# Shaping a nanobody against an archaeal helix-turn-helix protein

The target is an archaeal protein containing an IclR-type helix-turn-helix domain. The binding site combines its N-terminal segment, a nearby helix and loop, and one face of its long C-terminal helix.

Target sequence: MEEKTSFRMVFGDSPIVKVIDFFLDNREFDYSLTDIAKNADIGWSTLHQFWANLVKLGIVTKTRRIGRAELYKLNLNSPLVKKLIDLDTSISKKLLMEELTKQQLKVSA

Starting nanobody: QLQLVESGGGLVQAGGSMRLSCAASRNVRNFIVGWHRQAPGKQRELVAKIYKRFTYYADSVKGRFTISRDNTKNTVYLQMNSLKVEDTAVYYCAAYSPSTGETYWGQGTQVTVSS

Predicted structure:
């Protein structure tokens, strides 16, 4: 069983959450839809059920075209995406700080 | 089932530098990965941790040690600069999964700092 990210520990493993989680972890690059489905471990047809809404809401944005493939990345200019990043950051930081606190209690006991 | 193998330890003079590597048998991007050390006769102590974009350092090493990660190689590094004799210890890599609660340890690598 693959370990979950902190984001998916909170929001679960639905296909749309997996895709958002993938982009939160991979902000530096753009990807084709084929690569997104593969990396998020979801079906290609499943991705198409919600992809248009993510584009419409400005959560992801088209960057360029390579051959027939259109590439997309997380839209860092979107106020919605900035809030998603802040939430993801807060969850991850909380988990790290909790683990560090447990380490300190274990040593001082 | 996660295996961690440390490497890069050895003998170094005080003031010198050394880089430790922790090679994982699979992707550890969802783990809190860290370095611990144990000097003879002392308790094992936390040195540094990395999780996502966050790092943490023990006060004794802050400013001298840097933890980093290369997910394409499933490897976590500890760059140790300005080494002191008191840094002499066996250094262990550990990986903890917040989602499963499991912790995995490597077997350790010896770092000896001579004056």
């Amino acid at each position: 069983m693959e370990e979950k990210t902190s984001f998916r520990m909170v929001f679960g493993d639905s296909p749309i959450v997996k895709v958002i989680d993938f982009f939160l972890d991979n902000r530096e690059f753009d990807y084709s839809l084929t690569d997104i489905a593969k990396n998020a471990d979801i079906g290609w047809s499943t991705l198409h059920q919600f992809w248009a809404n993510l584009v419409k809401l400005g959560i992801v944005t088209k960057t360029r075209r390579i051959g027939r493939a259109e590439l997309y990345k997380l839209n860092l200019n979107s106020p919605l995406v900035k809030k998603l990043i802040d939430l993801d950051t807060s969850i991850s930081k909380k988990l790290l700080m909790e683990e560090l606190t447990k380490q300190q209690l274990k040593v001082s006991a | 089932q996660l295996q961690l193998v440390e490497s890069g330890g050895g003998l170094v003079q005080a003031g010198g530098s050394m880089r430790l590597s922790c090679a994982a048998s699979r992707n550890v991007r969802n783990f809190i990965v860290g370095w611990h050390r144990q000097a003879p006769g002392k308790q094992r102590e936390l040195v540094a941790k990395i999780y996502k974009r966050f790092t943490y350092y023990a006060d004794s090493v802050k400013g001298r040690f840097t933890i980093s990660r290369d997910n394409t190689k499933n490897t976590v590094y500890l760059q140790m600069n300005s080494l002191k004799v008191e840094d002499t210890a066996v250094y262990y890599c550990a990986a903890y999964s917040p989602s499963t609660g499991e912790t995995y340890w490597g077997q350790g690598t010896q770092v000896t700092v001579s004056s």

All structures and changes in binding described here come from computation, with nothing measured in the lab. Residues are numbered sequentially along each chain, not by an antibody scheme. Each design is made from, and compared with, the best so far, called the parent sequence.

## Design 1: S99G

With S99G, the modelled complex seems far more loosely bound. In the parent sequence, S99 of CDR3 hydrogen bonds to the backbone of target K4 and rests against K4 and M9. Glycine removes the side chain and frees the backbone, which may unsettle this version of the loop, but the variant cannot be placed reliably on the target. Serine stays.

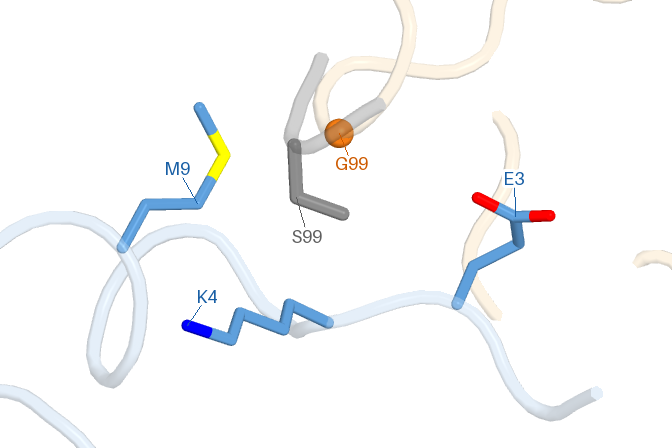
S99G beside target E3, K4 and M9, with the old side chain in gray, the new in orange and target residues in blue. These views use one predicted model apiece and draw its polar contacts as dashes; a bond that most other predictions lack is treated as absent in the text.

## Design 2: F31G/F54A

Carrying F31G/F54A, the binder is predicted to bind worse than the parent sequence. F31 in CDR1 lies against target E3, while F54 in CDR2 covers target T89, S92 and K93. Removing both rings plausibly costs buried surface, though the variant's position is uncertain and neither substitution can be singled out. Both are dropped.

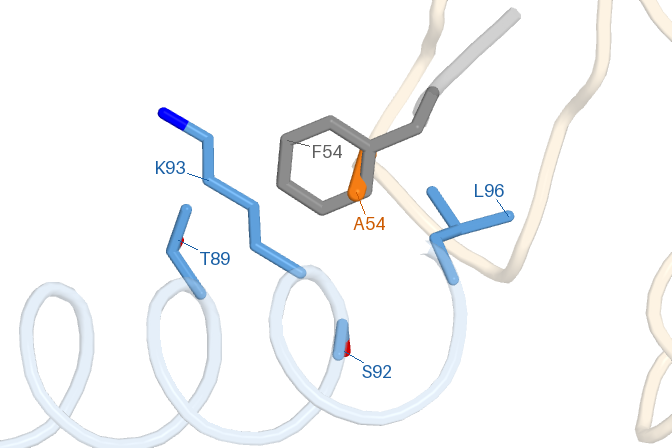
F54A with target T89, S92, K93 and L96.

## Design 3: R53D

The binder bearing R53D is expected to outperform the parent sequence. R53 in CDR2 forms a salt bridge with target E28, but also presses against the positively charged target R27. Aspartate makes no lasting contact here, so the gain probably comes from relieving that repulsion. Binder F54 also picks up target L96. R53D is carried forward.

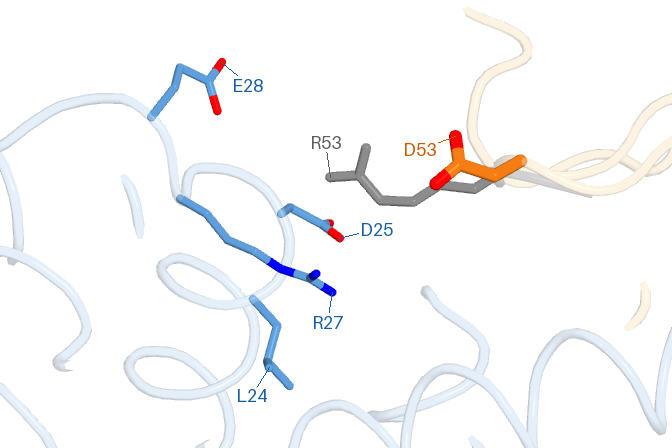
R53D near target D25, R27 and E28.

## Design 4: F54A

With F54A alone, the predicted complex looks more loosely bound. The phenylalanine spans target T89, S92, K93 and L96, whereas alanine reaches only K93. Binder K52 gains a salt bridge to target D88, but a methyl group seems too small to cover this stretch of helix. The parent sequence is unchanged.

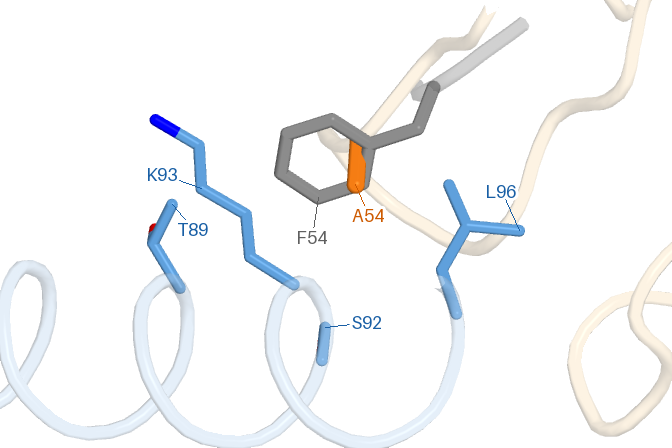
F54A against target T89, S92, K93 and L96.

## Design 5: P98I

Carrying P98I, the binder has far weaker computed binding than the parent sequence. P98 in CDR3 sits against target M9 and L95. Isoleucine keeps M9 but leaves L95 for T5 and S6, while binder Y51 and F54 both lose target L96. In this setting, the substitution may draw the nanobody away from the C-terminal helix. It is not kept.

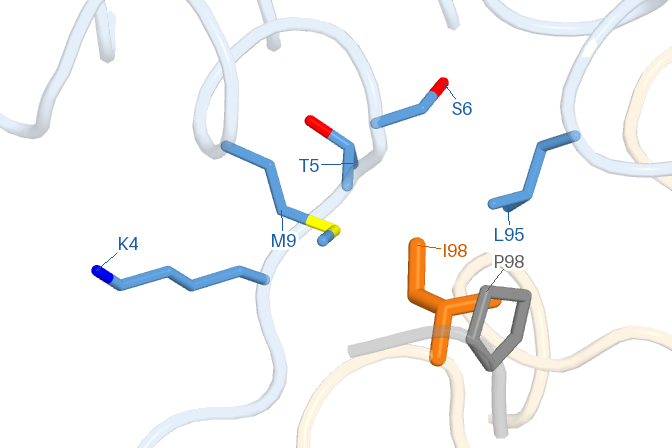
P98I among target T5, S6, M9 and L95.

## Design 6: K52R

The binder bearing K52R is predicted to fall far short of the parent sequence. K52 in CDR2 pairs with target D25, and arginine extends that pairing to D21 and D88. This looks attractive locally, but CDR1 shifts: binder N30 loses its hydrogen bond to the target E3 backbone, and binder R29 trades target D25 for D21, approaching the like-charged R8. Those changes may outweigh the new salt bridges. Lysine stays.

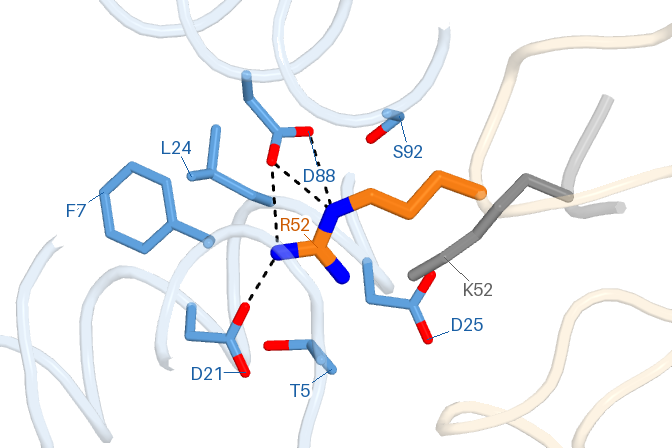
K52R with target T5, D21, D25 and D88.

## Design 7: N30F/F54V

With N30F/F54V, the modelled complex seems more tightly bound. F30 gives up asparagine's backbone hydrogen bond but still lies along target E3, K4 and T5, now with a broad ring. V54 loses target T89 yet holds S92, K93 and L96, more of the helix than alanine reaches. Binder Y51 also gains a hydrogen bond to the target S6 backbone. The credit cannot be divided, and both substitutions join the parent sequence.

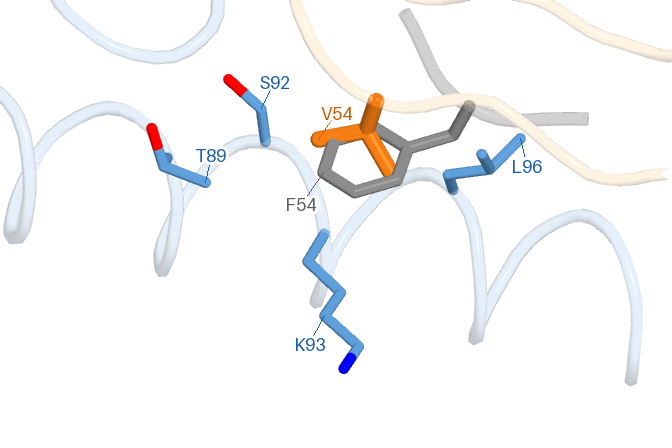
F54V beside target T89, S92, K93 and L96.

## Design 8: I32Y/P98F

Carrying I32Y/P98F, the binder is expected to bind far worse than the parent sequence. I32 in CDR1 touches target L96 and E99, and tyrosine adds hydrogen bonds to that helix's backbone. F98 meets target M9 and L95, as proline does. However, binder K52 loses its salt bridge to target D25 and binder S99 loses target M9, suggesting that the added bulk displaces neighbors. Neither substitution is kept.

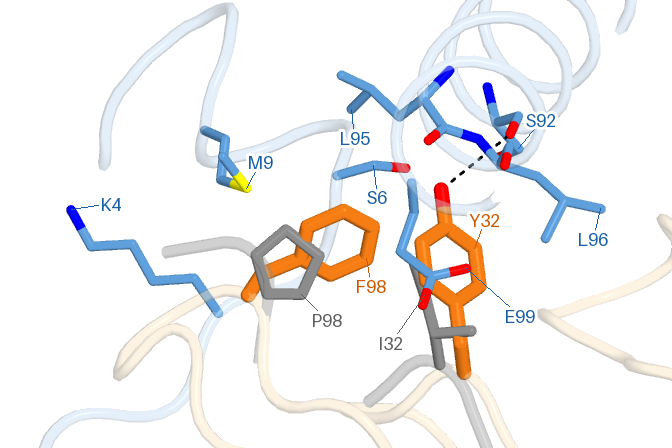
I32Y/P98F with target M9, S92, L95, L96 and E99.

## Design 9: K52R

The binder bearing K52R now outperforms the parent sequence in the prediction. Here lysine already reaches target D21, D25 and D88. Arginine keeps those salt bridges and rests against D25, while binder N71 and Y96 gain hydrogen bonds to target N26 and K102, respectively.

Only N30F/F54V separates this from design 6. That pair may seat the nanobody so that arginine's broad, charged tip fits the acidic cluster without disturbing CDR1. K52R is carried forward.

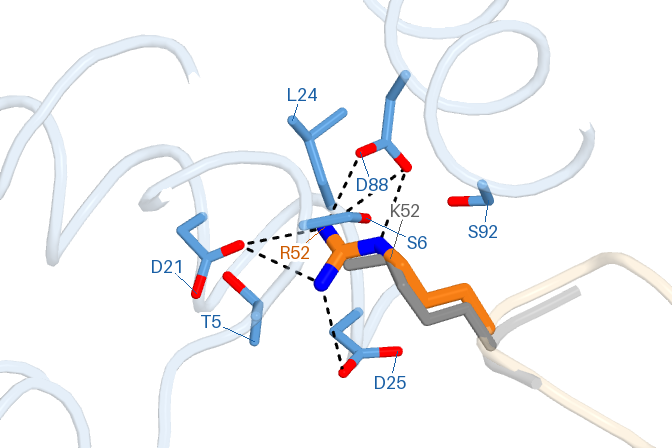
K52R among target D21, D25, D88 and S92.

## Design 10: R52Q

With R52Q, the computed complex appears more loosely bound. Glutamine still touches target S92 but, being neutral, cannot form salt bridges with D21, D25 and D88. Binder N71 also loses its hydrogen bonds to target D25 and N26. The cluster seems to need a positive partner, and arginine stays.

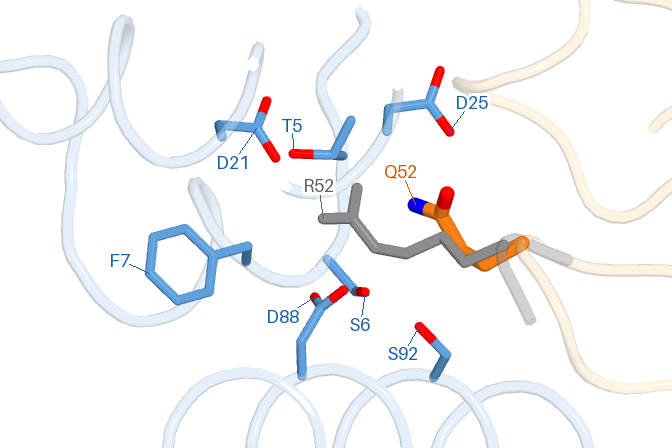
R52Q near target D21, D25, D88 and S92.

## Design 11: Y96L/P98I/S99G

Carrying Y96L/P98I/S99G, the binder is predicted to bind better than the parent sequence. In CDR3, leucine at 96 keeps target E99 but loses tyrosine's hydrogen bond to K102. I98 trades target M9 for K4 and T5 while holding L95, and G99 only brushes the target's N-terminus. Binder I32 and Y51 also close in on target L95.

P98I and S99G each score far worse alone in earlier backgrounds. Perhaps glycine lets the loop place isoleucine without leaving L95, although Y96L or the intervening substitutions could matter too. All three enter the parent sequence.

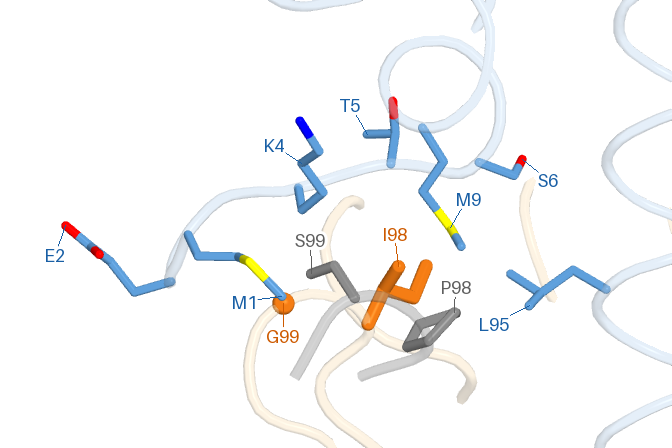
P98I/S99G with target M1, E2, K4, T5, M9 and L95.

## Design 12: I32S

The binder bearing I32S is expected to perform like the parent sequence. Isoleucine lies against target L95 and E99, whereas serine hydrogen bonds to E99. Binder K49 gains a salt bridge to that same glutamate and leaves target L100. Polar contacts appear to offset the lost packing. With no clear gain, isoleucine stays.

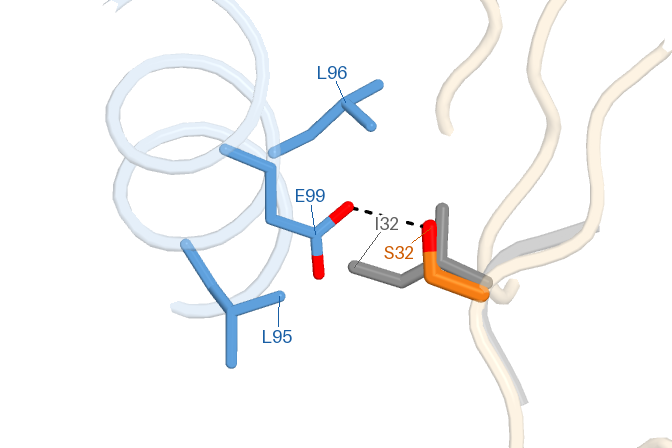
I32S beside target L95, L96 and E99.

## Design 13: F30N/D53R

With F30N/D53R, which restores two starting residues, the modelled complex seems far more loosely bound. N30 regains its hydrogen bond to the target E3 backbone but loses K4 and T5. In the parent sequence, D53 now pairs with target R27 and hydrogen bonds to T89. Arginine exchanges these for a bridge to target E28 and renewed repulsion from R27. That agrees with design 3, though both substitutions may contribute, and both are dropped.

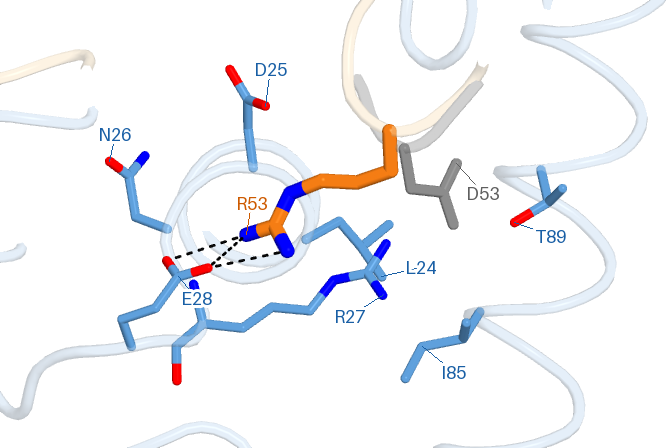
D53R near target R27, E28 and T89.

## Design 14: R52D

Carrying R52D, the binder has far weaker predicted binding than the parent sequence. Aspartate hydrogen bonds to target S92, but forfeits arginine's salt bridges to D21 and D88 and puts a negative charge beside D25 and D88. Repulsion added to lost attraction would explain a larger drop than with glutamine. Arginine stays.

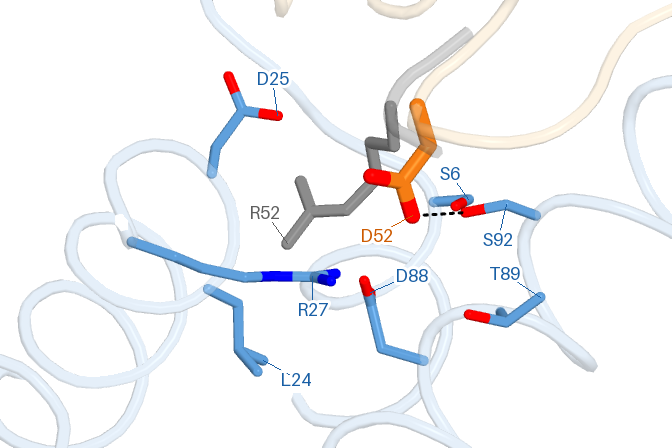
R52D with target D25, D88 and S92.

## Design 15: I98E

The binder bearing I98E underperforms the parent sequence in the computation. Glutamate keeps target L95 and reaches M9, but loses K4 and T5 and sits near the negative E99. A carboxylate seems poorly suited to nonpolar neighbors bordered by an acid, and the substitution is set aside.

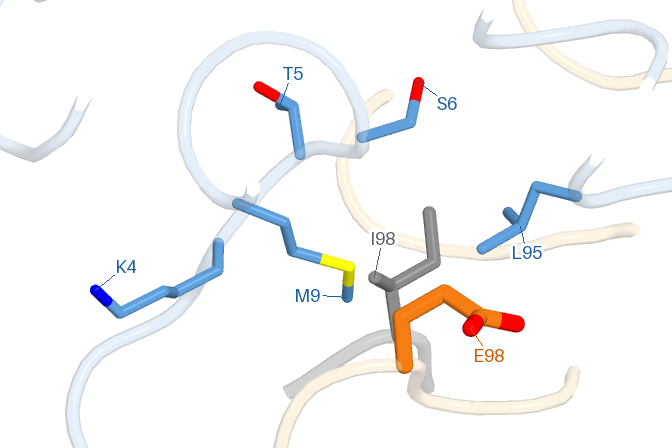
I98E among target K4, T5, M9 and L95.

## Design 16: R52A/V54M/I98R

With R52A/V54M/I98R, the predicted complex looks far more loosely bound. Alanine removes the charge facing target D21 and D88, methionine lengthens the side chain facing target S92, K93 and L96, and arginine replaces a nonpolar contact with target L95. No dependable arrangement emerges, so contacts cannot assign the blame. The parent sequence stands.

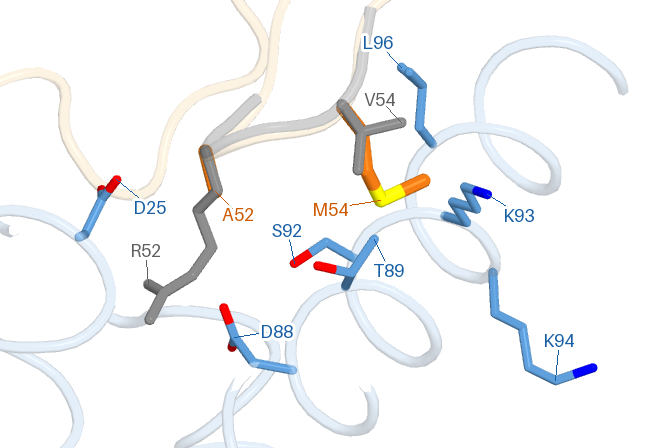
R52A/V54M laid onto the parent sequence's pose, near target D25, D88, S92, K93 and L96.

## Design 17: I98V

Carrying I98V, the binder is predicted to bind about as well as the parent sequence. Valine is one carbon smaller but similarly branched, and it touches the same target residues, K4, T5 and L95. The extra carbon appears dispensable, but removing it brings no clear benefit, so isoleucine stays.

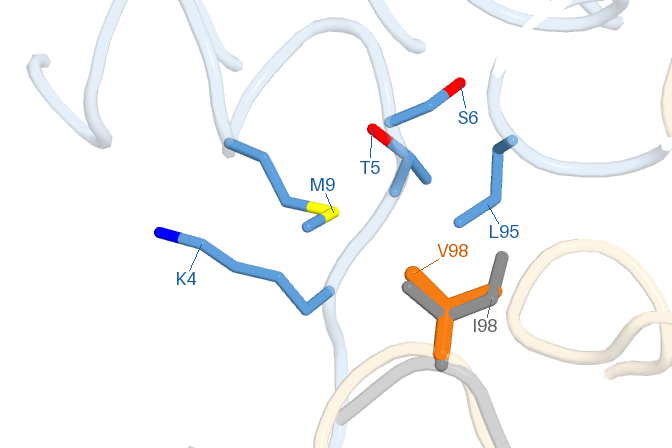
I98V beside target K4, T5 and L95.

## Design 18: F30S/K49R/R52I

The binder bearing F30S/K49R/R52I is expected to trail the parent sequence by a wide margin. It loses the ring lying along target E3 to T5, changes the CDR2 lysine resting on target L96 and L100, and offers the acidic cluster a nonpolar side chain. Losing the charge at binder position 52 is a plausible cause, but the binding geometry is too uncertain to tell. None is kept.

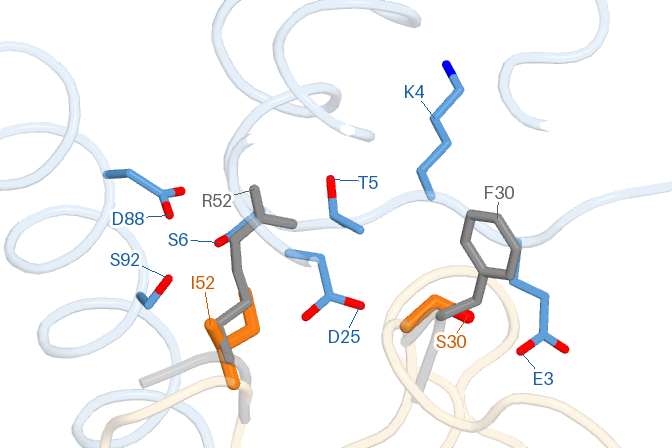
F30S/R52I with target E3, K4, T5, D25 and D88.

## Design 19: I32W/K49R

With I32W/K49R, the modelled complex seems far more loosely bound. Tryptophan meets target L96 instead of L95 and E99. R49 gives up lysine's hold on target L96 and L100 and only grazes E99 and Q103, while binder Y51 loses target L95. The larger side chains may fit poorly against the helix, though neither is tested alone. Both are dropped.

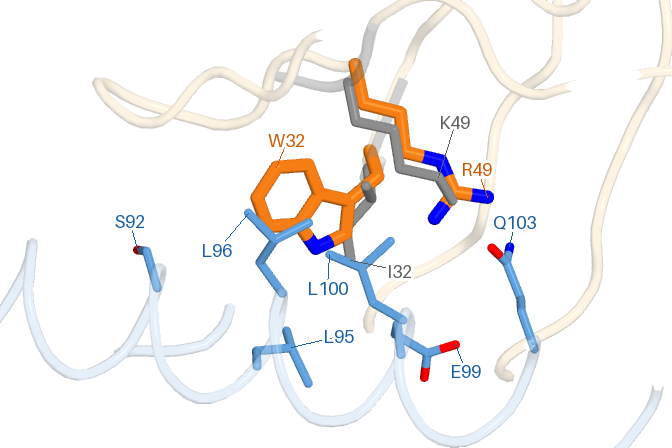
I32W/K49R along target L95, L96, E99, L100 and Q103.

## The final design

The best overall is design 11, predicted to bind far better than the starting nanobody. It carries N30F/K52R/R53D/F54V/Y96L/P98I/S99G.

Final sequence: QLQLVESGGGLVQAGGSMRLSCAASRNVRFFIVGWHRQAPGKQRELVAKIYRDVTYYADSVKGRFTISRDNTKNTVYLQMNSLKVEDTAVYYCAALSIGTGETYWGQGTQVTVSS

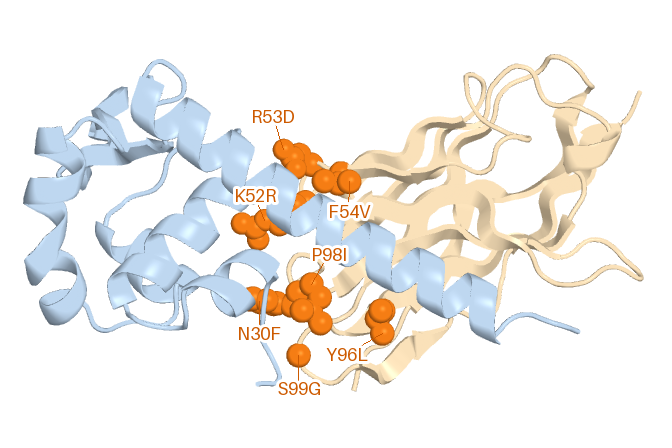
The final complex, with the target in pale blue, the binder in pale orange and side chains that differ from the start as orange spheres.

## What this target wants from a binder

The predictions favor matched charges in CDR2. Binder position 52 needs a positive side chain for target D21, D25 and D88, with arginine preferred once F30 and V54 are present. Next door, position 53 does better with aspartate than arginine, probably because it faces target R27.

Around these charges, the predictions favor close packing. In the best design, binder F30 lies along target E3 to T5, and binder Y51 hydrogen bonds to target S6 while touching the C-terminal helix. Binder I32, K49, V54 and Y56 line that helix, and serine is tolerated at 32. Isoleucine or valine at binder position 98 links target K4 and T5 with L95 when the loop also carries leucine at 96 and glycine at 99.

They disfavor a neutral or acidic residue at binder position 52, alanine at 54 and glutamate at 98. Large aromatics at 32 are suspect, though they are only tried alongside other substitutions. Context matters throughout: K52R, P98I and S99G each sharply weaken predicted binding in one background, yet all belong to the best design.